# Tuning a minibinder against the thioesterase YbgC

The target is YbgC, an acyl-CoA thioester hydrolase from Pseudomonadota. Its binding site combines an exposed β-strand edge, a neighboring helix and a short stretch near the C-terminus.

Target sequence: MTHTFDLRVYYEDVDLGGIVYYANYLRFIERARTEWIREMGIAQGALKDEAGVVFVVRRLEADYLSPARYDDQLQVRTALVEHRRTSLTLTQEVWRGETRMFSALVVLVSMSLEGRPVRLPAGLRL

Starting binder, 84 residues: GKPGEKTTGYAARPFRLLGKDYYLAAKIEKTYDENGNLLLKVRIELLPPEELSEFIDPDNYNPDSEEFQHNFEVSEEILEAAVR

Folding the sequences together gives this model.
């Protein structure tokens, strides 16, 4: 049900004070989301090349709750909240042990290469 | 900032995706807990241009202001990361 993705904070992720840049949380959860989609049965490169479909983040709502620091070991937790004909809604949280550092609600839309919403790919194993 | 204080800022930039024009728009809220720690809440949407006015409060939209840049750092990089 809940997917996990582990990572460590490196020097490239932090400012001079050693705390993670706000944008990098979005990159952490993007990596986790990619692996979640793969586990659900979708190779996104093949989906684009063979079916002309991509996922696009339409909306993201995030709470930055506690700053992560250089060398922290973090876990991204991804869960499906809802799916509709053309969209998925996920929660994605970043945890350091038992401390929640970041929480997001993410709405993905499957779209054609012409920019129109299309039905979620049939290969998704939700 | 003081505990209980809330500031709200907006940012938007044009964004072209899959041959169509959008705005990447952000609403940014800063609050502070009892110890003075920043609690940041961000909402980001990919909007058709006609929907931007419903999202942005025009009285609080000034992307070039020192207050916006000082209190909330919404960069092209943050906005682009959000849609990927």
């Amino acid at each position: 049900m809940t997917h996990t993705f582990d990572l460590r904070v490196y020097y490239e992720d932090v400012d001079l004070g050693g705390i993670v840049y706000y944008a990098n949380y979005l990159r952490f959860i993007e990596r986790a989301r990619t692996e979640w989609i793969r586990e659900m049965g979708i190779a996104q490169g093949a989906l684009k090349d063979e079916a002309g479909v991509v996922f696009v983040v339409r909306r993201l709502e995030a709470d930055y709750l506690s700053p992560a620091r250089y060398d922290d070991q973090l876990q991204v937790r991804t869960a499906l909240v809802e799916h509709r004909r053309t969209s998925l809604t996920l929660t994605q949280e970043v945890w350091r042990g038992e401390t929640r550092m970041f929480s997001a609600l993410v709405v993905l839309v499957s779209m054609s290469l012409e920019g129109r919403p299309v039905r979620l790919p049939a290969g998704l194993r939700l | 900032g003081k505990p209980g204080e809330k500031t709200t800022g907006y940012a938007a930039r044009p964004f072209r995706l899959l041959g169509k024009d959008y705005y990447l728009a952000a609403k940014i809220e800063k609050t502070y807990d009892e110890n003075g720690n920043l609690l940041l809440k961000v909402r980001i949407e990919l909007l058709p241009p006609e929907e931007l006015s419903e999202f942005i409060d025009p009285d609080n939209y000034n992307p070039d202001s020192e207050e916006f840049q000082h209190n909330f750092e919404v960069s092209e990089e943050i906005l682009e990361a959000a849609v990927r």

On the target, the strand runs from Val54 to Tyr64, the helix face from Tyr22 to Arg33, and the C-terminal patch from Met111 to Arg116. The binder pairs its third strand with that edge and lays its second helix alongside.

All structures and binding effects here are computed, and none has been tested experimentally. Every mutation is in the binder, and each candidate is compared with the baseline, the best design so far.

## 1. L46H

L46H is predicted to diminish binding. Binder Leu46, on the third strand, makes a backbone hydrogen bond with target Arg58 and packs against that residue. Histidine keeps the pairing and adds hydrogen bonds involving target Val57 and Arg58, but loses the packing. The new polar contacts apparently do not repay the loss of leucine, perhaps because they must compete with water.

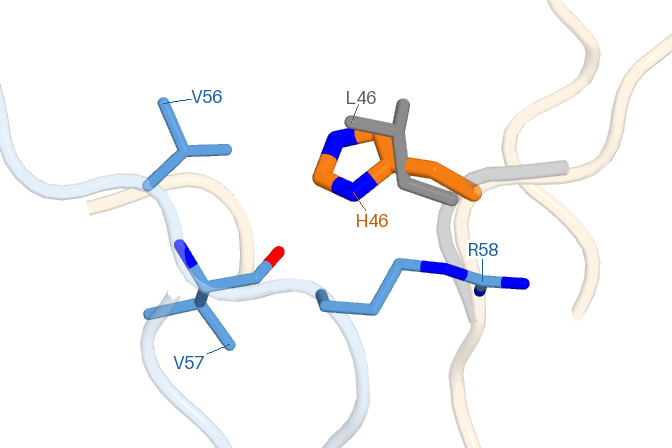
Binder L46H beside target Val56, Val57 and Arg58, with the old side chain gray, the new one orange and the target's residues blue. Dashes in these pictures mark polar contacts in a single prediction; the text goes by what most predictions agree on, which may be fewer bonds.

## 2. L46H and R84K

Combining L46H with R84K also diminishes predicted binding. The histidine behaves as before. At the binder's C-terminus, Arg84 has a backbone hydrogen bond to target Arg33, whereas lysine only grazes target Glu30 and Arg33. Since L46H is unfavorable alone, we cannot tell whether the lysine adds a cost.

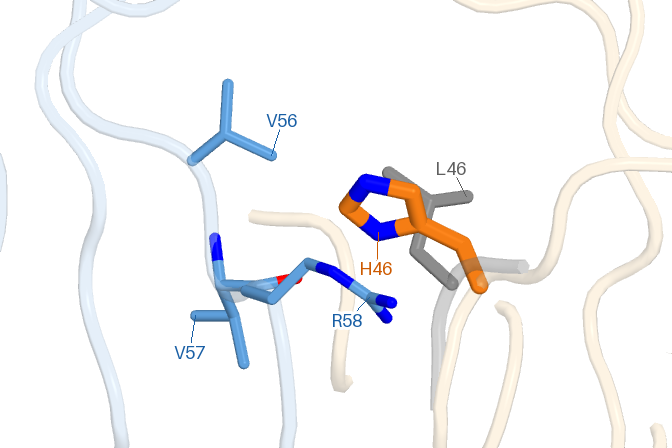
Binder L46H with target Val56, Val57 and Arg58.

## 3. L39F and L46G

With L39F and L46G, the model predicts diminished binding. On the binder's third strand, phenylalanine rests against target Leu65, which Leu39 hardly reaches. Glycine keeps the backbone bond to target Arg58 but has no side chain to pack there, and it generally destabilizes strands. That makes it a plausible culprit, though the two effects are not separated.

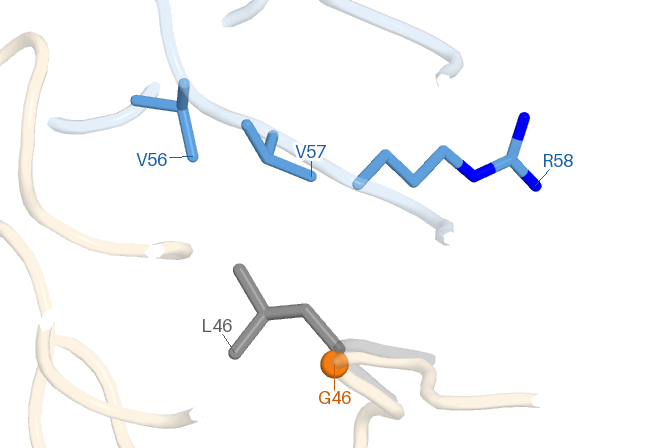
Binder L46G next to target Val56, Val57 and Arg58.

## 4. L18H

L18H is expected to diminish binding. Leu18 sits in a binder loop against target Met111, Leu113 and Gly115. Histidine retains only Leu113 of these and picks up Val54. Binder Lys20 also stops packing on target Gly115, and binder Ala81 on target Arg27. A polar imidazole may be a poor match for this largely hydrophobic patch.

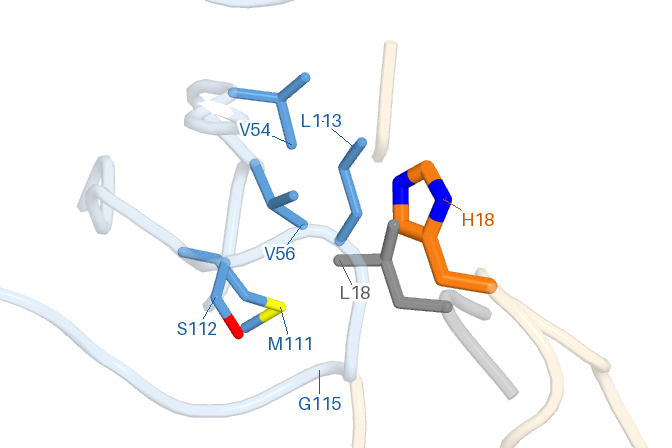
Binder L18H among target Val54, Val56, Met111, Leu113 and Gly115.

## 5. L18Y

L18Y leaves predicted binding essentially unchanged, so leucine stays. Tyrosine lies against target Val54 and Leu113, just as histidine does, which means that losing Met111 and Gly115 cannot by itself explain the histidine result. The larger, more hydrophobic ring may compensate better, and the other binder contacts survive this time.

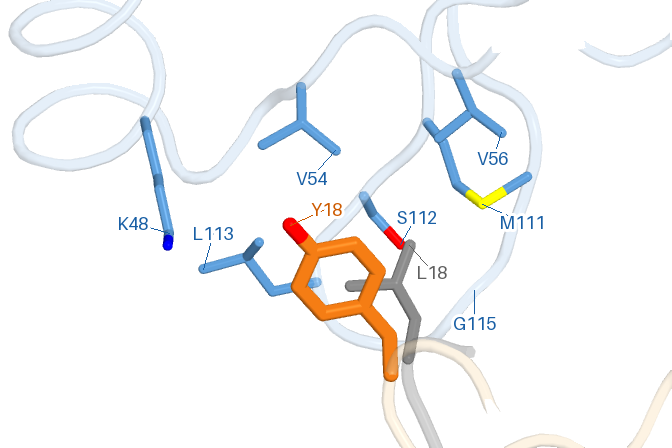
Binder L18Y near target Lys48, Val54, Val56, Met111 and Leu113.

## 6. L40A and K41R

Together, L40A and K41R make little predicted difference, and neither is kept. Alanine preserves the backbone bond and packing with target Tyr64 but gives up leucine's contact with target Tyr22. Binder Leu38 now meets that tyrosine, possibly compensating, and binder Asn37 reaches target Pro67. Arginine simply takes over lysine's salt bridge to target Asp63.

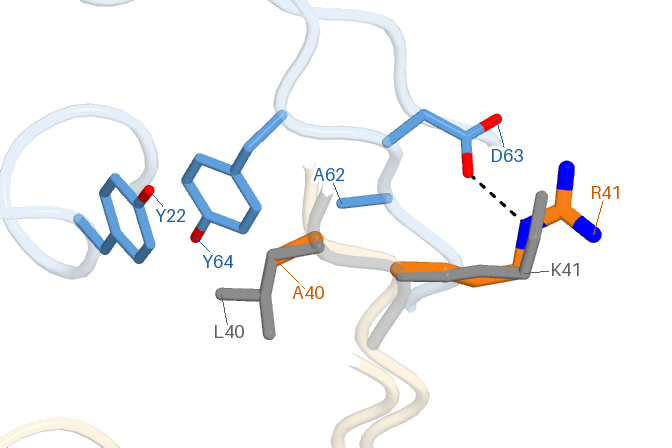
Binder L40A and K41R with target Tyr22, Ala62, Asp63 and Tyr64.

## 7. R43Q

For R43Q, computed binding holds steady and the baseline stands. Binder Arg43, midway along the paired strand, forms a salt bridge with target Glu61 but also lies near the positive target Arg59. Glutamine makes only glancing contacts here. Removing an attraction and a repulsion together may roughly cancel out.

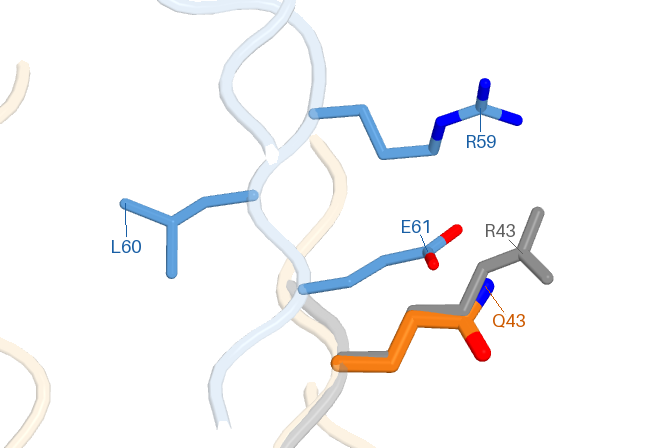
Binder R43Q opposite target Arg59, Leu60 and Glu61.

## 8. L18W and A81F

The pair L18W and A81F is predicted to diminish binding. Tryptophan trades leucine's contacts with target Met111 and Gly115 for Val54, Val56 and Glu114, keeping Leu113. On the binder's second helix, phenylalanine adds target Ala23 to alanine's contacts with Leu26 and Arg27. Broader contact does not help here. Either bulky ring might strain the fit, but the contacts do not reveal which.

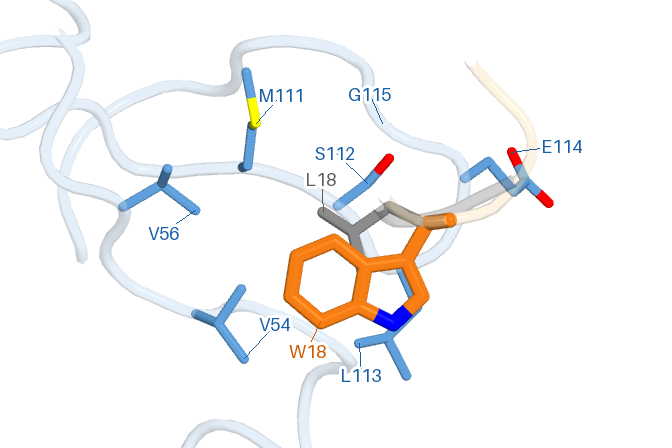
Binder L18W beside target Val54, Val56 and Met111 through Gly115.

## 9. V42S and L46Q

Predicted binding diminishes with V42S and L46Q. Serine keeps valine's backbone bond to target Ala62 and its packing on target Tyr64, and adds a hydrogen bond to that tyrosine. Glutamine retains both pairing and packing with target Arg58, while binder Lys20 loses its packing on target Gly115. With so much preserved, the cost may come from making two hydrophobic strand positions polar.

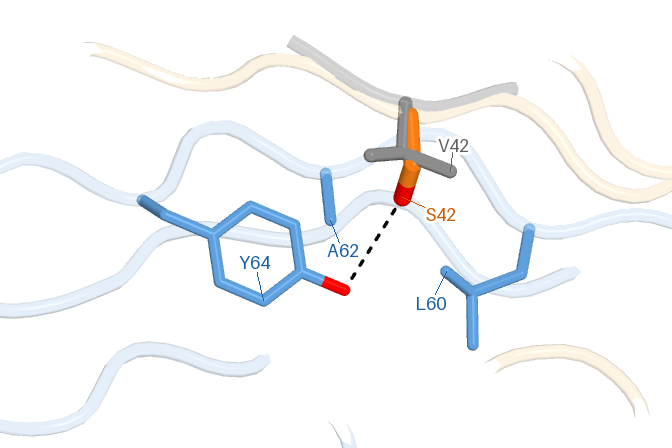
Binder V42S with target Leu60, Ala62 and Tyr64.

## 10. S75Q

S75Q is predicted to boost binding substantially, and it becomes the baseline. Ser75, on the binder's second helix, has no consistent target contact, and glutamine only brushes target Leu26 and Val57. The larger change is nearby: binder Val74 now packs against target Ala23, Leu26 and Arg27, while binder Ala81 leaves Leu26 and Arg27. The benefit therefore seems indirect, with the longer side chain favoring a different seating of the helix.

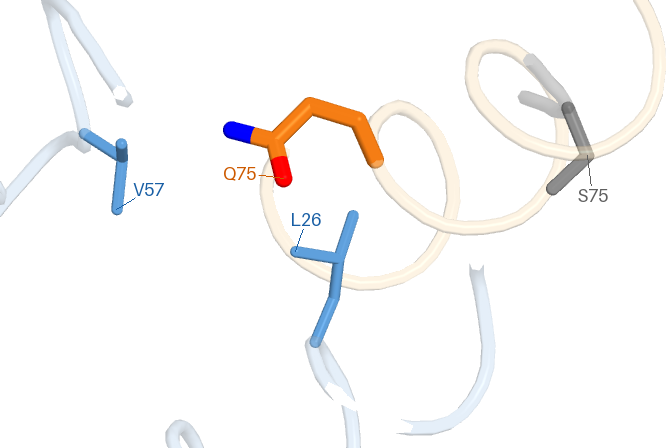
Binder S75Q near target Leu26 and Val57, with the old binder superimposed on the new pose.

## 11. L38M

On this new baseline, L38M has no appreciable predicted effect and is not retained. Leucine and methionine both pack against target Tyr22 from the binder's third strand, as one might expect of similarly sized hydrophobic side chains. A salt bridge appears between binder Glu51 and target Arg58, without evident benefit.

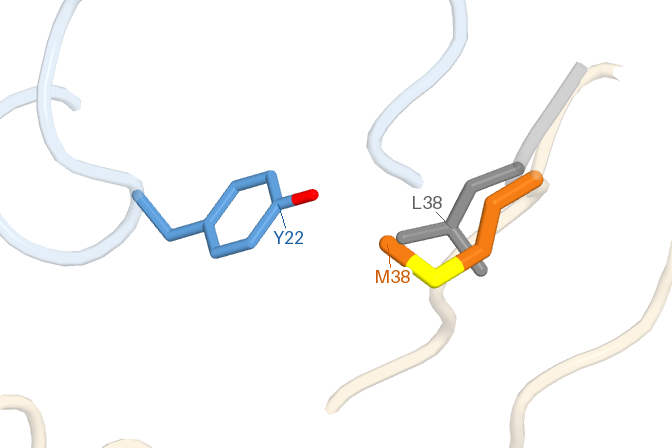
Binder L38M against target Tyr22.

## 12. Y22F

Y22F, in the binder's second strand, diminishes predicted binding. The binder's own Tyr22 only skims target Met111 and Gly115, and phenylalanine has no persistent target contact. Elsewhere, binder Leu79 loses target Val57 while binder Leu39 gains target Leu65. These small changes offer no clear explanation.

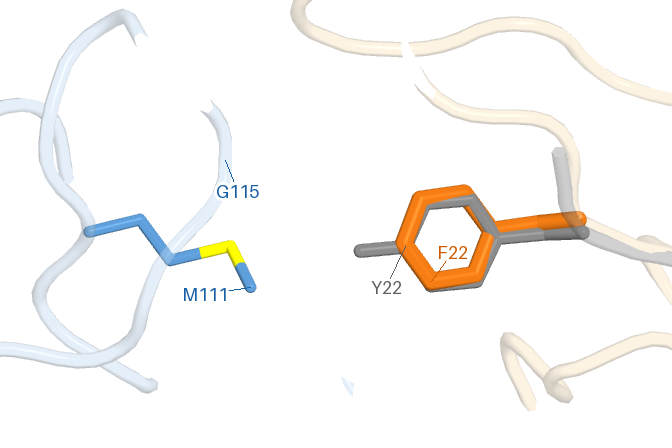
Binder Y22F near target Met111 and Gly115.

## 13. L38E and N71M

L38E with N71M is predicted to boost binding, and both join S75Q in the baseline. Glutamate replaces leucine's packing on target Tyr22 with a hydrogen bond. On the second helix, where asparagine makes only marginal contact, methionine packs against target Tyr22, Ala23 and Tyr64. Binder Leu39 also settles onto target Leu65.

Methionine's flexible, nonpolar chain suits such an aromatic surface, and glutamate can accept a hydrogen bond from a tyrosine hydroxyl. Neither mutation is tried alone, so the credit belongs to the pair.

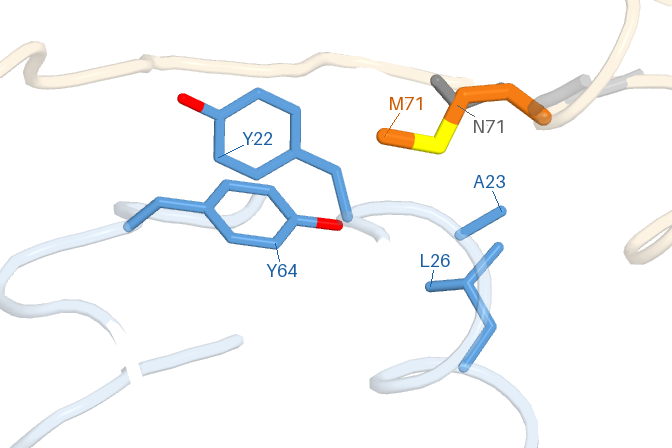
Binder N71M among target Tyr22, Ala23, Leu26 and Tyr64.

## 14. L17I and Y22I

L17I and Y22I come out about level in predicted binding and are set aside. Isoleucine on the binder's first strand packs on target Val56 as leucine does, while binder Ile22 makes no steady target contact. The salt bridge from binder Arg43 to target Glu61 disappears, as does the contact of binder Val74 with target Leu26. Tyrosine is evidently dispensable in this combination, so a lost hydroxyl alone is an unconvincing explanation for Y22F.

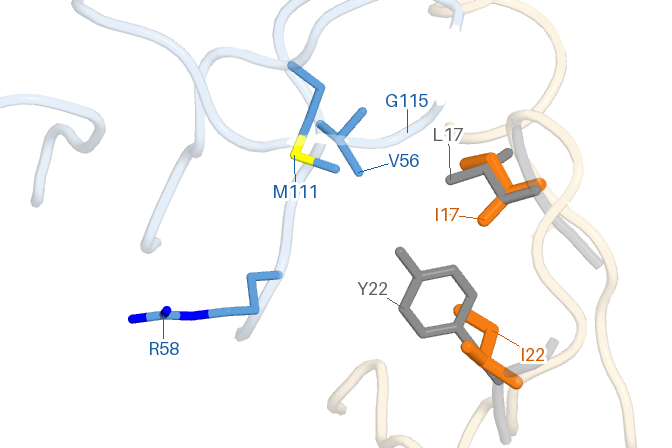
Binder L17I and Y22I with target Val56, Arg58, Met111 and Gly115.

## 15. R43N and H70M

The model predicts no real change from R43N and H70M, so the baseline remains. Asparagine gives up both the salt bridge to target Glu61 and the proximity to target Arg59, echoing R43Q. On the second helix, methionine keeps histidine's packing on target Tyr21 but loses target Ala23, and the pair tolerates that loss.

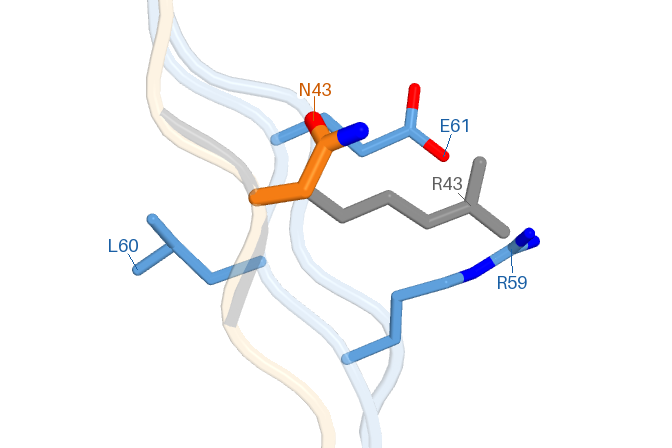
Binder R43N facing target Arg59, Leu60 and Glu61.

## 16. E80K and A82S

E80K and A82S are predicted to be neutral together and are not adopted. Both lie late in the binder's second helix. Neither glutamate nor lysine engages the target consistently, which probably explains why the charge reversal is tolerated. Serine, like alanine, just grazes target Val54 and Phe55, adding a light touch on Val56.

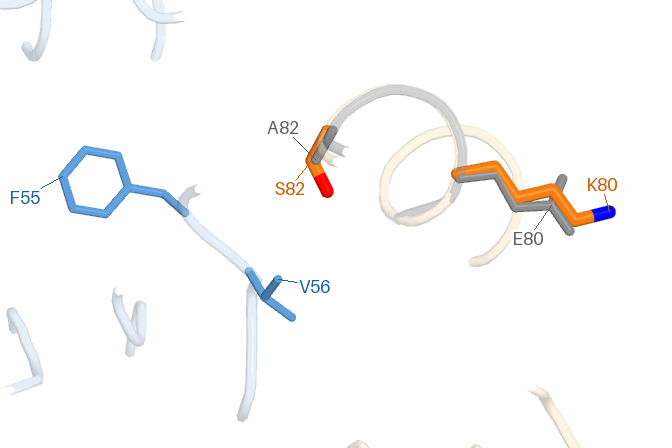
Binder A82S and E80K with target Phe55 and Val56.

## 17. V42L and L79I

After V42L and L79I, expected binding is much the same, and neither carries forward. Leucine maintains valine's backbone bond to target Ala62 and packing on target Tyr64. Isoleucine loosens the helix's contact with target Val57. Binder Ile44 and Val83 gain contacts with target Leu60 and Val54, respectively, while binder Leu18 loses target Met111. The hydrophobic packing seems redistributed without net gain.

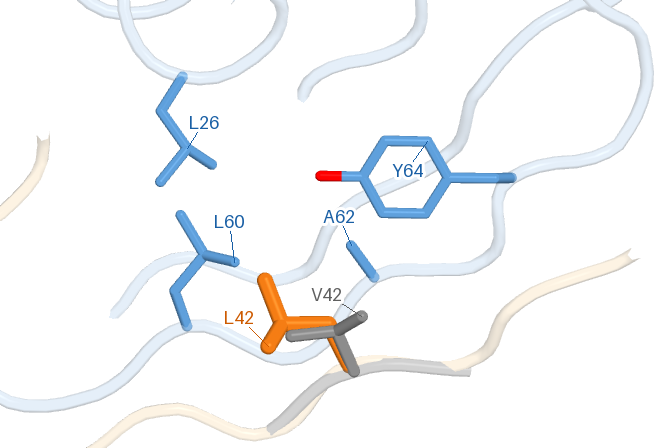
Binder V42L beside target Leu26, Leu60, Ala62 and Tyr64.

## 18. L39V and V83I

L39V with V83I barely moves predicted binding, leaving the baseline in place. The shorter valine loses leucine's packing on target Leu65. Near the end of the second helix, isoleucine remains as peripheral as valine, skimming target Lys48 and Val54. Close contact with Leu65 thus appears optional.

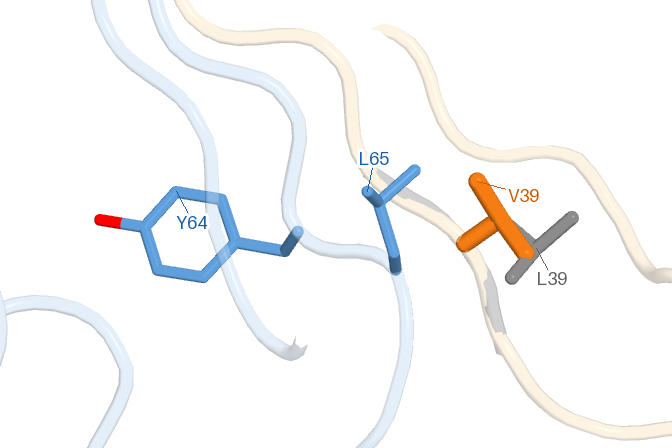
Binder L39V near target Tyr64 and Leu65.

## 19. L40K and M71L

With L40K and M71L, predicted binding is again comparable, and the pair is not kept. Lysine preserves the backbone bond to target Tyr64 and packs on both target tyrosines, Tyr22 and Tyr64, presumably through its aliphatic stem. Leucine at binder position 71 keeps only target Tyr22, and binder Glu38 loses its hydrogen bond there.

New contacts may offset these losses: binder Val42 packs on target Tyr22, binder Glu67 forms a backbone hydrogen bond to it, and binder Ile44 meets target Leu60.

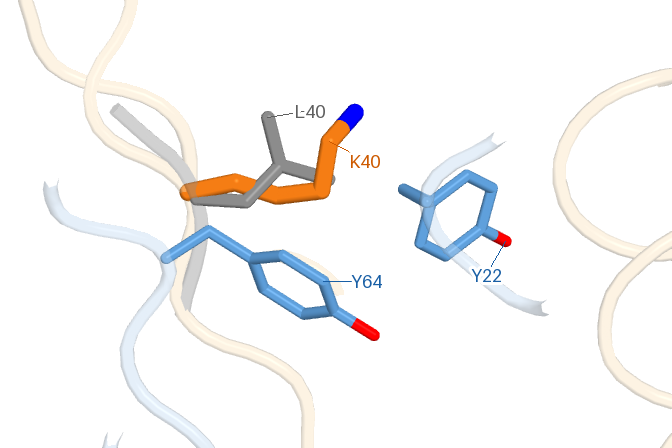
Binder L40K with target Tyr22 and Tyr64.

## The resulting design

The best design is candidate 13, carrying L38E, N71M and S75Q. It is predicted to bind far better than the starting binder, with a confidently modeled interface.

Final sequence: GKPGEKTTGYAARPFRLLGKDYYLAAKIEKTYDENGNELLKVRIELLPPEELSEFIDPDNYNPDSEEFQHMFEVQEEILEAAVR

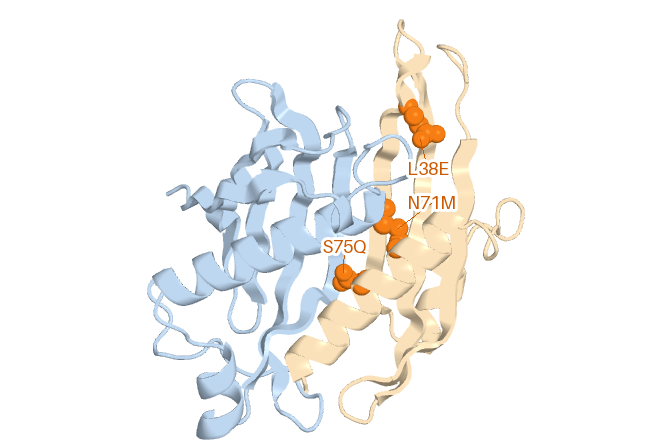
The whole final complex, with the target pale blue, the binder pale orange and the side chains that differ from the start as orange spheres.

## What YbgC wants from a binder

The predictions favor a paired strand backed by a well-seated helix. Binder positions 40, 42, 44 and 46 make backbone hydrogen bonds to target Tyr64, Ala62, Leu60 and Arg58, respectively. Leucine is preferred at 46, where every replacement occurs in a candidate with diminished predicted binding, and valine or leucine suits 42. Position 40 is more permissive. Lysine or arginine at 41 complements target Asp63, while 43 can do without its charge.

On the binder's helix, the models favor Gln75, with Val74 against target Ala23, Leu26 and Arg27. They also favor Met71 together with Glu38 on the strand, both engaging target Tyr22, although other arrangements around that tyrosine fare about as well. In the final model, binder Ile78 and Leu79 add packing on target Leu26 and Val57, and binder Glu77 forms a salt bridge with target Arg27. At the other end of the site, leucine or tyrosine at binder position 18 suits the patch around target Leu113.

The predictions argue against histidine at binder positions 18 or 46 and phenylalanine at 22. They also disfavor the combinations L39F with L46G, V42S with L46Q, and L18W with A81F. Extra hydrogen bonds or larger rings do not reliably help, whereas a residue that hardly touches YbgC can matter greatly, apparently by changing how its neighbors sit.